Biochemist: The target is a bacterial dihydroorotate dehydrogenase: MTDERTKMNATIYKIVPALLWQEARRAGQFAGAPIDLADGFIHFSTHDQVAETAARHFEGQTDLLLVAVDADALGDKLVYEPSRGGALFPHLYAPLTLDAVRWEKPLPLGADGKHIFPELAP

The starting minibinder is: QSDDEAFYKLYKKFMKIAEKFKGKKLDEKIKKELEEMAEDLFEEAKSYKSEKIPKLIDFFKDYLDYYIKYKSQ

Predicted structure:
């Protein structure tokens, strides 16, 4: 029986205010957004979770970045854990080092109030 | 440039607070310590005129709200 988390996602995503990410680049690592700091781990979303994350937690916000992260580079500090609705969400129990970042792109707010996503890898 | 420095100074204070209370359950003693450190951060923020400072304060208030929600007794 396979007891490991399902590693179906090579890329995972973080929505982050650009201003906070600027400090992460200056520091060489991202310590977390406010909710991550309060929880003690960094919340990520998979490609099929991130649009709902934006709608639920970032509604109406501008100056956001979408940060794509190589899940395999994070090692065993990345754990998929059940969350709202029972789905598994990637949680990182360490700071995010910038060498794990695949890319960072603007996540603009569209005219309909929904964020416009670039192409996402599964 | 001085806006970036003001933001960075308050950001460091915010990070110091977050690290101090990481993993701690919110009881009366912890709440008092958190309130004292938070007030110190808010007072320092008043000394800066940068447009970025209100955004940092919003981030810090979000942290406080999340911490209270998840770590309170």
């Amino acid at each position: 029986m396979t007891d490991e988390r399902t590693k179906m996602n090579a890329t995972i995503y973080k929505i982050v205010p650009a201003l906070l990410w600027q400090e992460a680049r200056r520091a060489g690592q991202f310590a977390g957004a406010p909710i991550d700091l309060a929880d003690g781990f960094i919340h990520f979303s998979t490609h099929d979770q991130v649009a709902e994350t934006a709608a639920r937690h970032f509604e109406g916000q501008t100056d956001l970045l979408l940060v794509a992260v190589d899940a395999d580079a994070l090692g065993d500090k990345l754990v998929y854990e059940p969350s709202r609705g029972g789905a598994l969400f990637p949680h990182l129990y360490a700071p995010l080092t910038l060498d794990a970042v695949r890319w960072e792109k603007p996540l603009p707010l569209g005219a309909d109030g929904k964020h416009i996503f670039p192409e996402l890898a599964p | 440039q001085s806006d970036d420095e003001a933001f960075y100074k308050l950001y460091k204070k915010f990070m110091k607070i977050a690290e101090k209370f990481k993993g701690k359950k919110l009881d009366e003693k912890i709440k008092k310590e958190l309130e004292e450190m938070a007030e110190d951060l808010f007072e320092e923020a008043k000394s800066y005129k940068s447009e970025k400072i209100p955004k940092l304060i919003d981030f810090f208030k979000d942290y406080l709200d999340y911490y209270i929600k998840y770590k309170s007794q």

Structural biologist: All structures and effects here are computed, not measured by experiment.

Biochemist: The first trial puts phenylalanine in place of binder Tyr63, which rests against the target's Pro34, Leu37 and Ala38. Is weaker binding predicted?

Structural biologist: Yes, much weaker binding is predicted. Phenylalanine keeps those neighbours, and binder Phe59 adds target Leu19. The missing hydroxyl presumably matters, though the contacts don't show why.

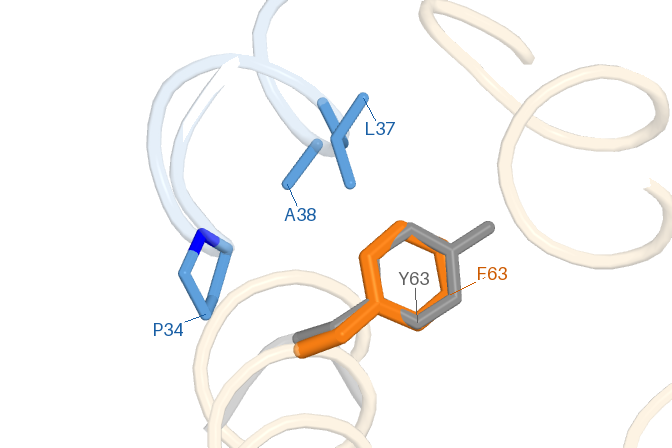
Phenylalanine in place of Tyr63 by Pro34, Leu37 and Ala38, with old side chains gray, new ones orange and target residues blue. These views use one predicted model apiece and draw its polar contacts as dashes; only those that persist from model to model count as bonds in the text.

Biochemist: Take isoleucine in place of Phe7, which touches target Leu19 and Glu23, with tyrosine in place of Phe59, which touches target Pro17, Leu20 and Pro34. Does that damage predicted binding?

Structural biologist: It does, severely. No reliable complex emerges, so I can't separate the two swaps.

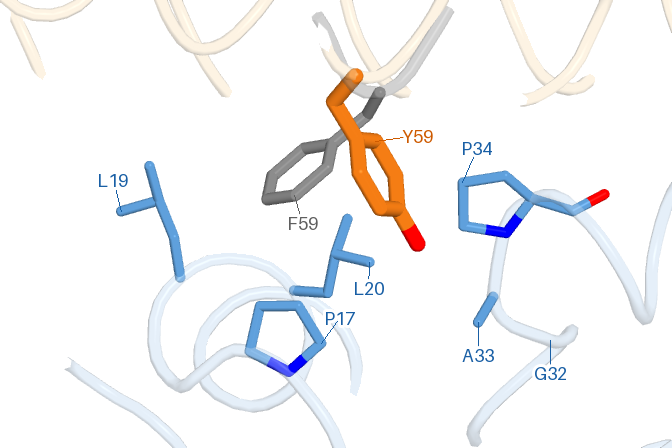
Tyrosine in place of Phe59, overlaid on the baseline pose near target Pro17, Leu19, Leu20 and Pro34.

Biochemist: Is predicted binding worse or better with tyrosine in place of Phe14, beside target Leu37, and valine in place of Phe59?

Structural biologist: Far worse, with no dependable placement. Valine may be too short to span target Pro17, Leu20 and Pro34, or the new hydroxyl may suit Leu37 poorly.

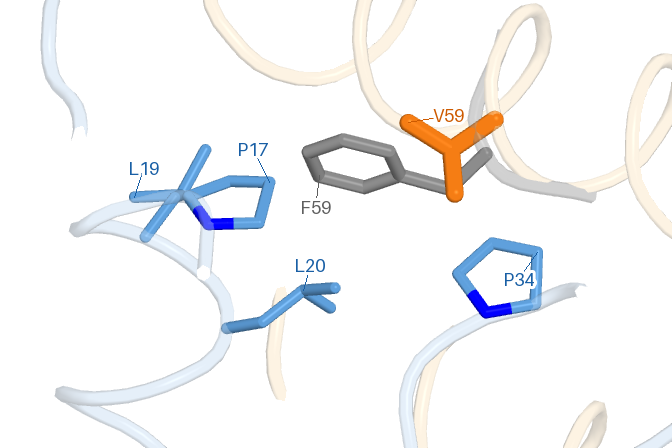
Valine in place of Phe59, overlaid on the baseline pose near target Pro17, Leu19, Leu20 and Pro34.

Biochemist: Binder Asp4, in the first helix, only grazes target Gln22 and Arg26. What happens to computed affinity with asparagine in its place?

Structural biologist: It falls sharply, and the pose becomes uncertain. Perhaps the negative charge helps near Arg26, but such faint contact explains little.

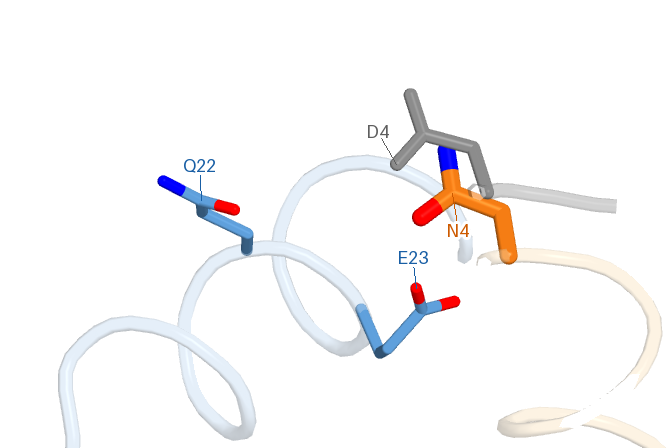
Asparagine in place of Asp4, with target Gln22 and Glu23.

Biochemist: Now leucine in place of Tyr63, plus phenylalanine in place of Tyr66, which lies against target Pro34 and Ile35. Is weaker binding expected?

Structural biologist: Yes, far weaker binding is expected, and no convincing pose appears. That fits a preference for tyrosine at 63, though either swap could contribute.

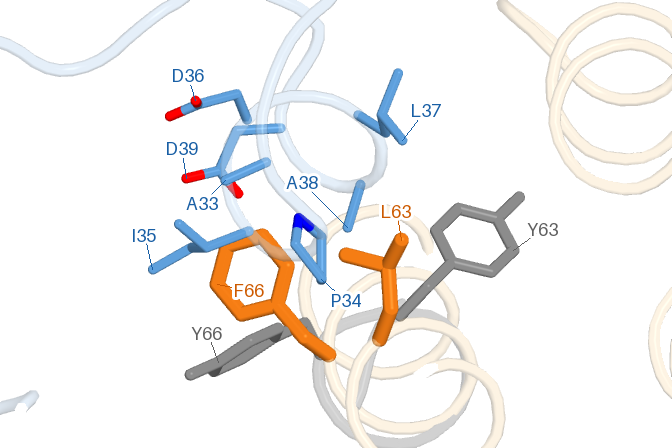
Leucine in place of Tyr63 and phenylalanine in place of Tyr66, overlaid on the baseline pose near target Pro34, Ile35, Leu37 and Ala38.

Biochemist: Does tryptophan in place of Lys52, a third-helix residue touching target Leu19, damage modelled binding?

Structural biologist: It does, badly. The binder has no trustworthy position. A rigid double ring may not fit where a flexible chain does.

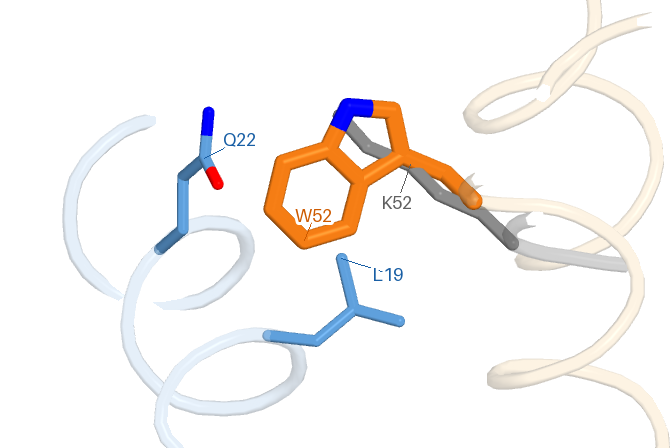
Tryptophan in place of Lys52, with target Leu19 and Gln22.

Biochemist: Is predicted binding worse or better with glutamate in place of Asp62, which leans on target Pro34?

Structural biologist: Better, so this becomes the baseline. Glu62 still touches Pro34. Its extra methylene probably lies more comfortably against the proline ring while preserving the charge.

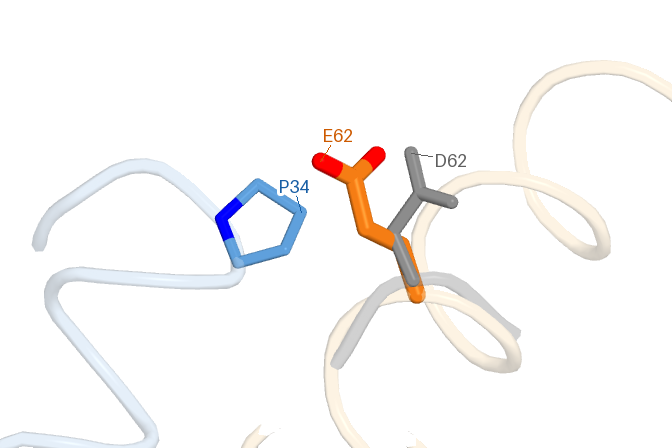
Glutamate in place of Asp62, beside target Pro34.

Biochemist: What happens to computed affinity with isoleucine in place of both that Glu62 and Ala18, which contacts target Leu37?

Structural biologist: It drops steeply, leaving no credible pose. Isoleucine could crowd the space alanine occupies, or the charge at 62 could be missed.

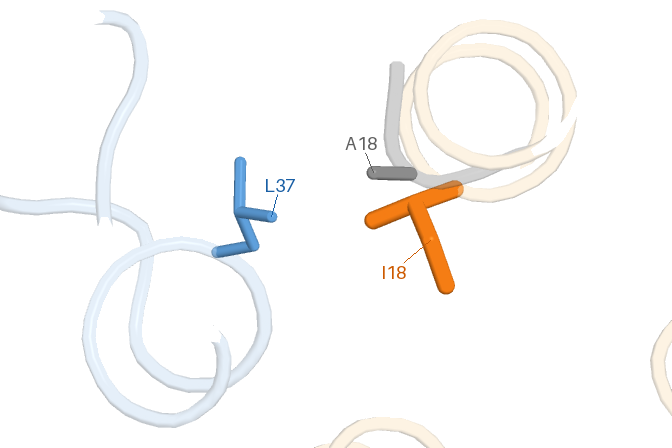
Isoleucine in place of Ala18, overlaid on the baseline pose beside target Leu37.

Biochemist: In this baseline, Phe59 touches target Pro17, Leu19, Leu20 and Pro34. Is weaker binding predicted with tyrosine in its place, alone?

Structural biologist: No, comparable binding is predicted, and the baseline stays. Tyr59 keeps only Pro17 and Leu20, but binder Tyr8 and Tyr11 pick up target Ala27 and Leu20 respectively, perhaps compensating. That casts suspicion on the earlier isoleucine at 7, although the baseline has since changed.

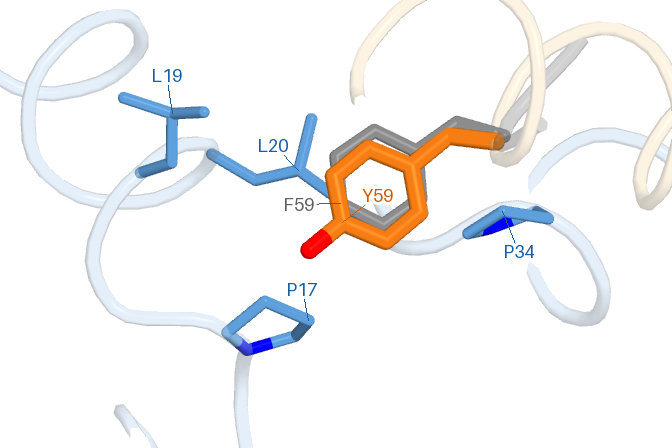
Tyrosine in place of Phe59, among target Pro17, Leu19, Leu20 and Pro34.

Biochemist: Does alanine in place of Tyr8, which lies along target Glu23 and Arg26, damage predicted binding?

Structural biologist: It doesn't; the prediction is stable, and we keep Tyr8. Alanine loses Glu23 but still reaches Arg26, suggesting the ring contributes little in this baseline.

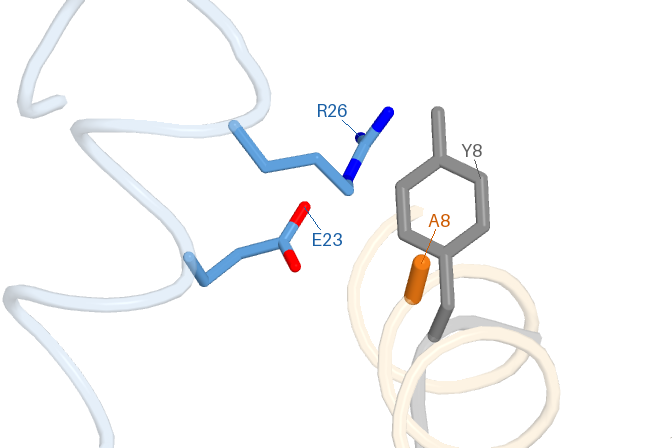
Alanine in place of Tyr8, with target Glu23 and Arg26.

Biochemist: Consider glutamate in place of Lys55, against target Leu19, with methionine in place of Tyr67, which just brushes target Ala38. Is modelled binding worse or better?

Structural biologist: Better, and both swaps enter the baseline. Glu55 retains Leu19, Met67 settles against Ala38, and binder Lys71 gains a salt bridge to target Asp39. Flexible methionine may fit beside that small alanine more readily, but neither swap can claim the credit alone.

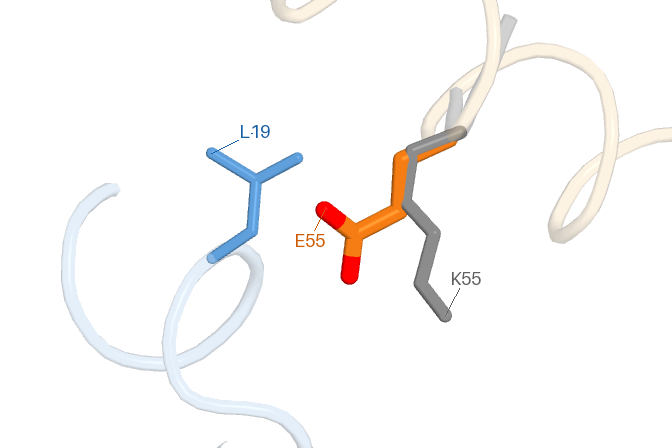
Glutamate in place of Lys55, beside target Leu19.

Biochemist: On this baseline, what happens to computed affinity with phenylalanine in place of Tyr63, still against target Pro34, Leu37 and Ala38?

Structural biologist: It falls. The ring keeps its partners, and binder Gly23 even gains a backbone-to-backbone hydrogen bond with Ala38. Again the hydroxyl seems valuable, for reasons the contacts don't reveal.

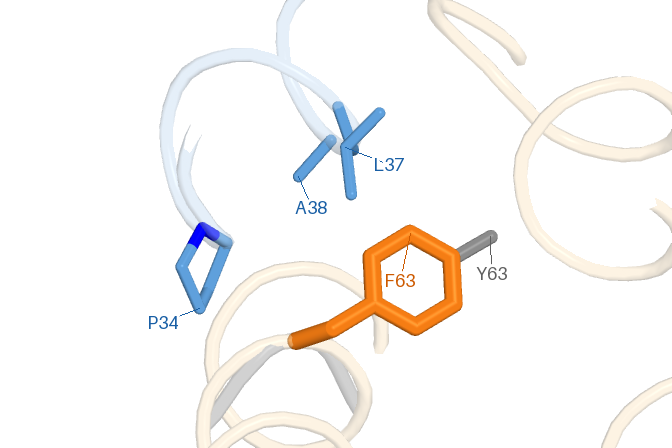
Phenylalanine in place of Tyr63, with target Pro34, Leu37 and Ala38.

Biochemist: Next is glutamate in place of Lys52, on target Leu19, with phenylalanine in place of Leu56, which only skims that leucine. Is weaker binding expected?

Structural biologist: No, similar binding is expected, so neither is kept. Glu52 holds Leu19 but approaches the like-charged target Glu23, and Phe56 makes no lasting contact. Binder Glu5 gains a salt bridge with target Arg26 and binder Tyr11 gains target Leu20, while binder Phe59 and Tyr66 lose Leu19 and Pro34 respectively. These shifts may cancel.

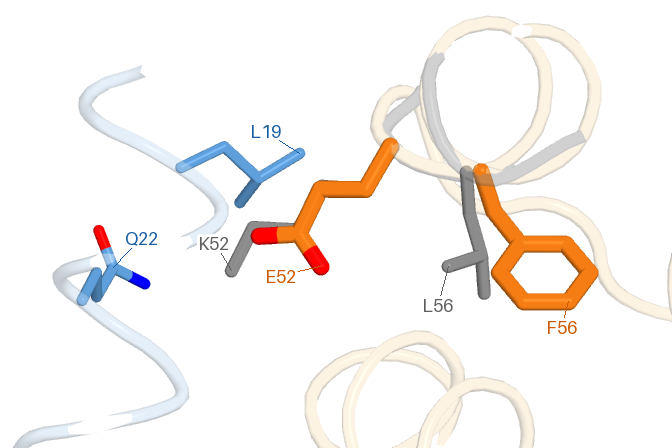
Glutamate in place of Lys52 and phenylalanine in place of Leu56, with target Leu19 and Gln22.

Biochemist: Does glutamine in place of Glu62, on target Pro34, together with phenylalanine in place of neighbouring Tyr63, damage predicted binding?

Structural biologist: It does; the prediction suffers. Both keep their contacts, and the bond from binder Gly23 to target Ala38 reappears. Phenylalanine alone also sets this baseline back, so glutamine needn't be responsible.

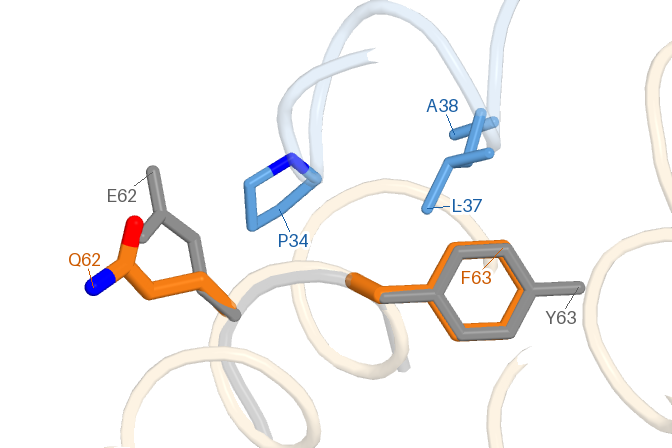
Glutamine in place of Glu62 and phenylalanine in place of Tyr63, with target Pro34, Leu37 and Ala38.

Biochemist: Binder Lys71, in a loop, forms that salt bridge with target Asp39. Is modelled binding worse or better with valine in its place?

Structural biologist: Far worse, with no reliable arrangement. Valine cannot pair with aspartate, but it might also disturb the binder's loop, so the bridge itself may not be the cause.

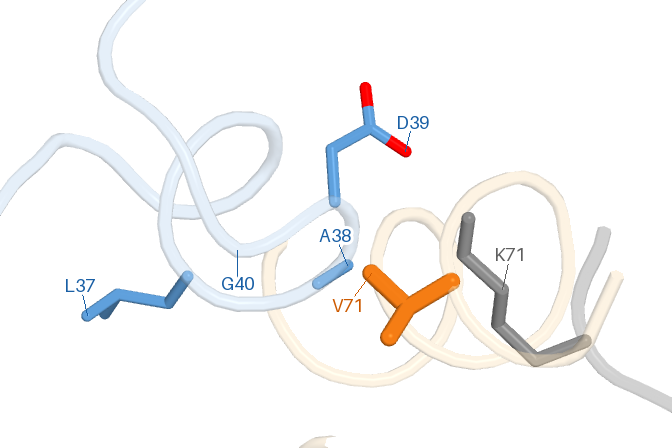
Valine in place of Lys71, overlaid on the baseline pose near target Ala38, Asp39 and Gly40.

Biochemist: What happens to computed affinity with valine in place of Phe7, which presses on target Leu19 and Glu23?

Structural biologist: It rises, and we keep the swap. Val7 touches only Glu23. Binder Asp4 gains a backbone hydrogen bond to target Arg26, while binder Tyr8 bonds to that arginine's backbone and meets target Ala27. The smaller residue may let the first helix settle closer, though the earlier pair containing isoleucine warns that shrinking it isn't always enough. Lys71 loses its bridge to Asp39, so that pairing looks dispensable.

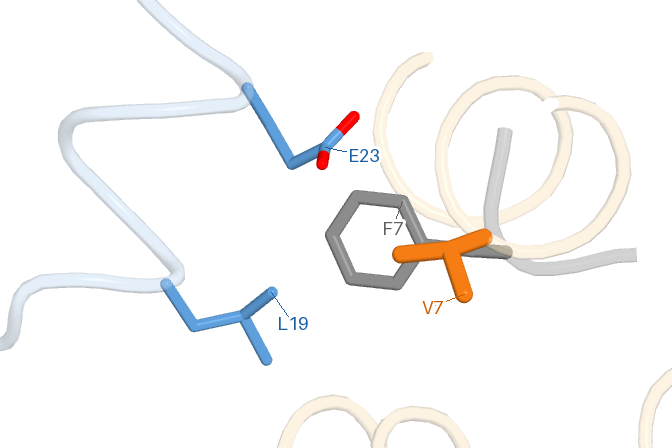
Valine in place of Phe7, with target Leu19 and Glu23.

Biochemist: Which design comes out best overall?

Structural biologist: This one, carrying Val7, Glu55, Glu62 and Met67. It has a confidently modelled interface and is predicted to bind far better than the start: QSDDEAVYKLYKKFMKIAEKFKGKKLDEKIKKELEEMAEDLFEEAKSYKSEKIPELIDFFKEYLDYMIKYKSQ

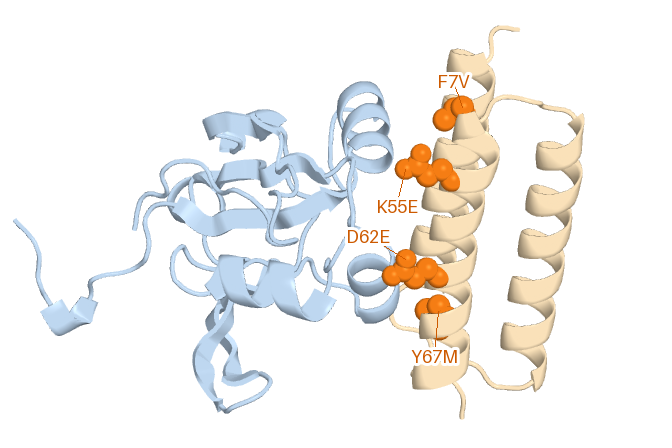
The final complex, target pale blue and binder pale orange, with side chains differing from the start as orange spheres.

Biochemist: So what does this target want from a binder?

Structural biologist: The predictions favor nonpolar cover for two patches. Binder Phe59 bridges target Pro17, Leu20 and Pro34, and tyrosine is tolerated there. Binder Tyr63, Tyr66 and Met67 cover the stretch from Pro34 to Ala38, while binder Phe14, Met15 and Ala18 gather around Leu37. Tyrosine at 63 is the most consistent preference.

Around those patches, they favor glutamate over aspartate at binder position 62, valine over phenylalanine at 7, and flexible chains at 52 and 55 against target Leu19. Binder Asp4, Glu5 and Tyr8 supply polar partners for target Arg26, and binder Tyr11 rests on target Glu23 and Ala24.

They disfavor phenylalanine at binder position 63, asparagine at 4, tryptophan at 52 and valine at 71. Isoleucine at 7, 18 or 62, tyrosine at 14, valine at 59, leucine at 63 and phenylalanine at 66 also warrant caution, though they fare poorly only as members of pairs and are never tried alone.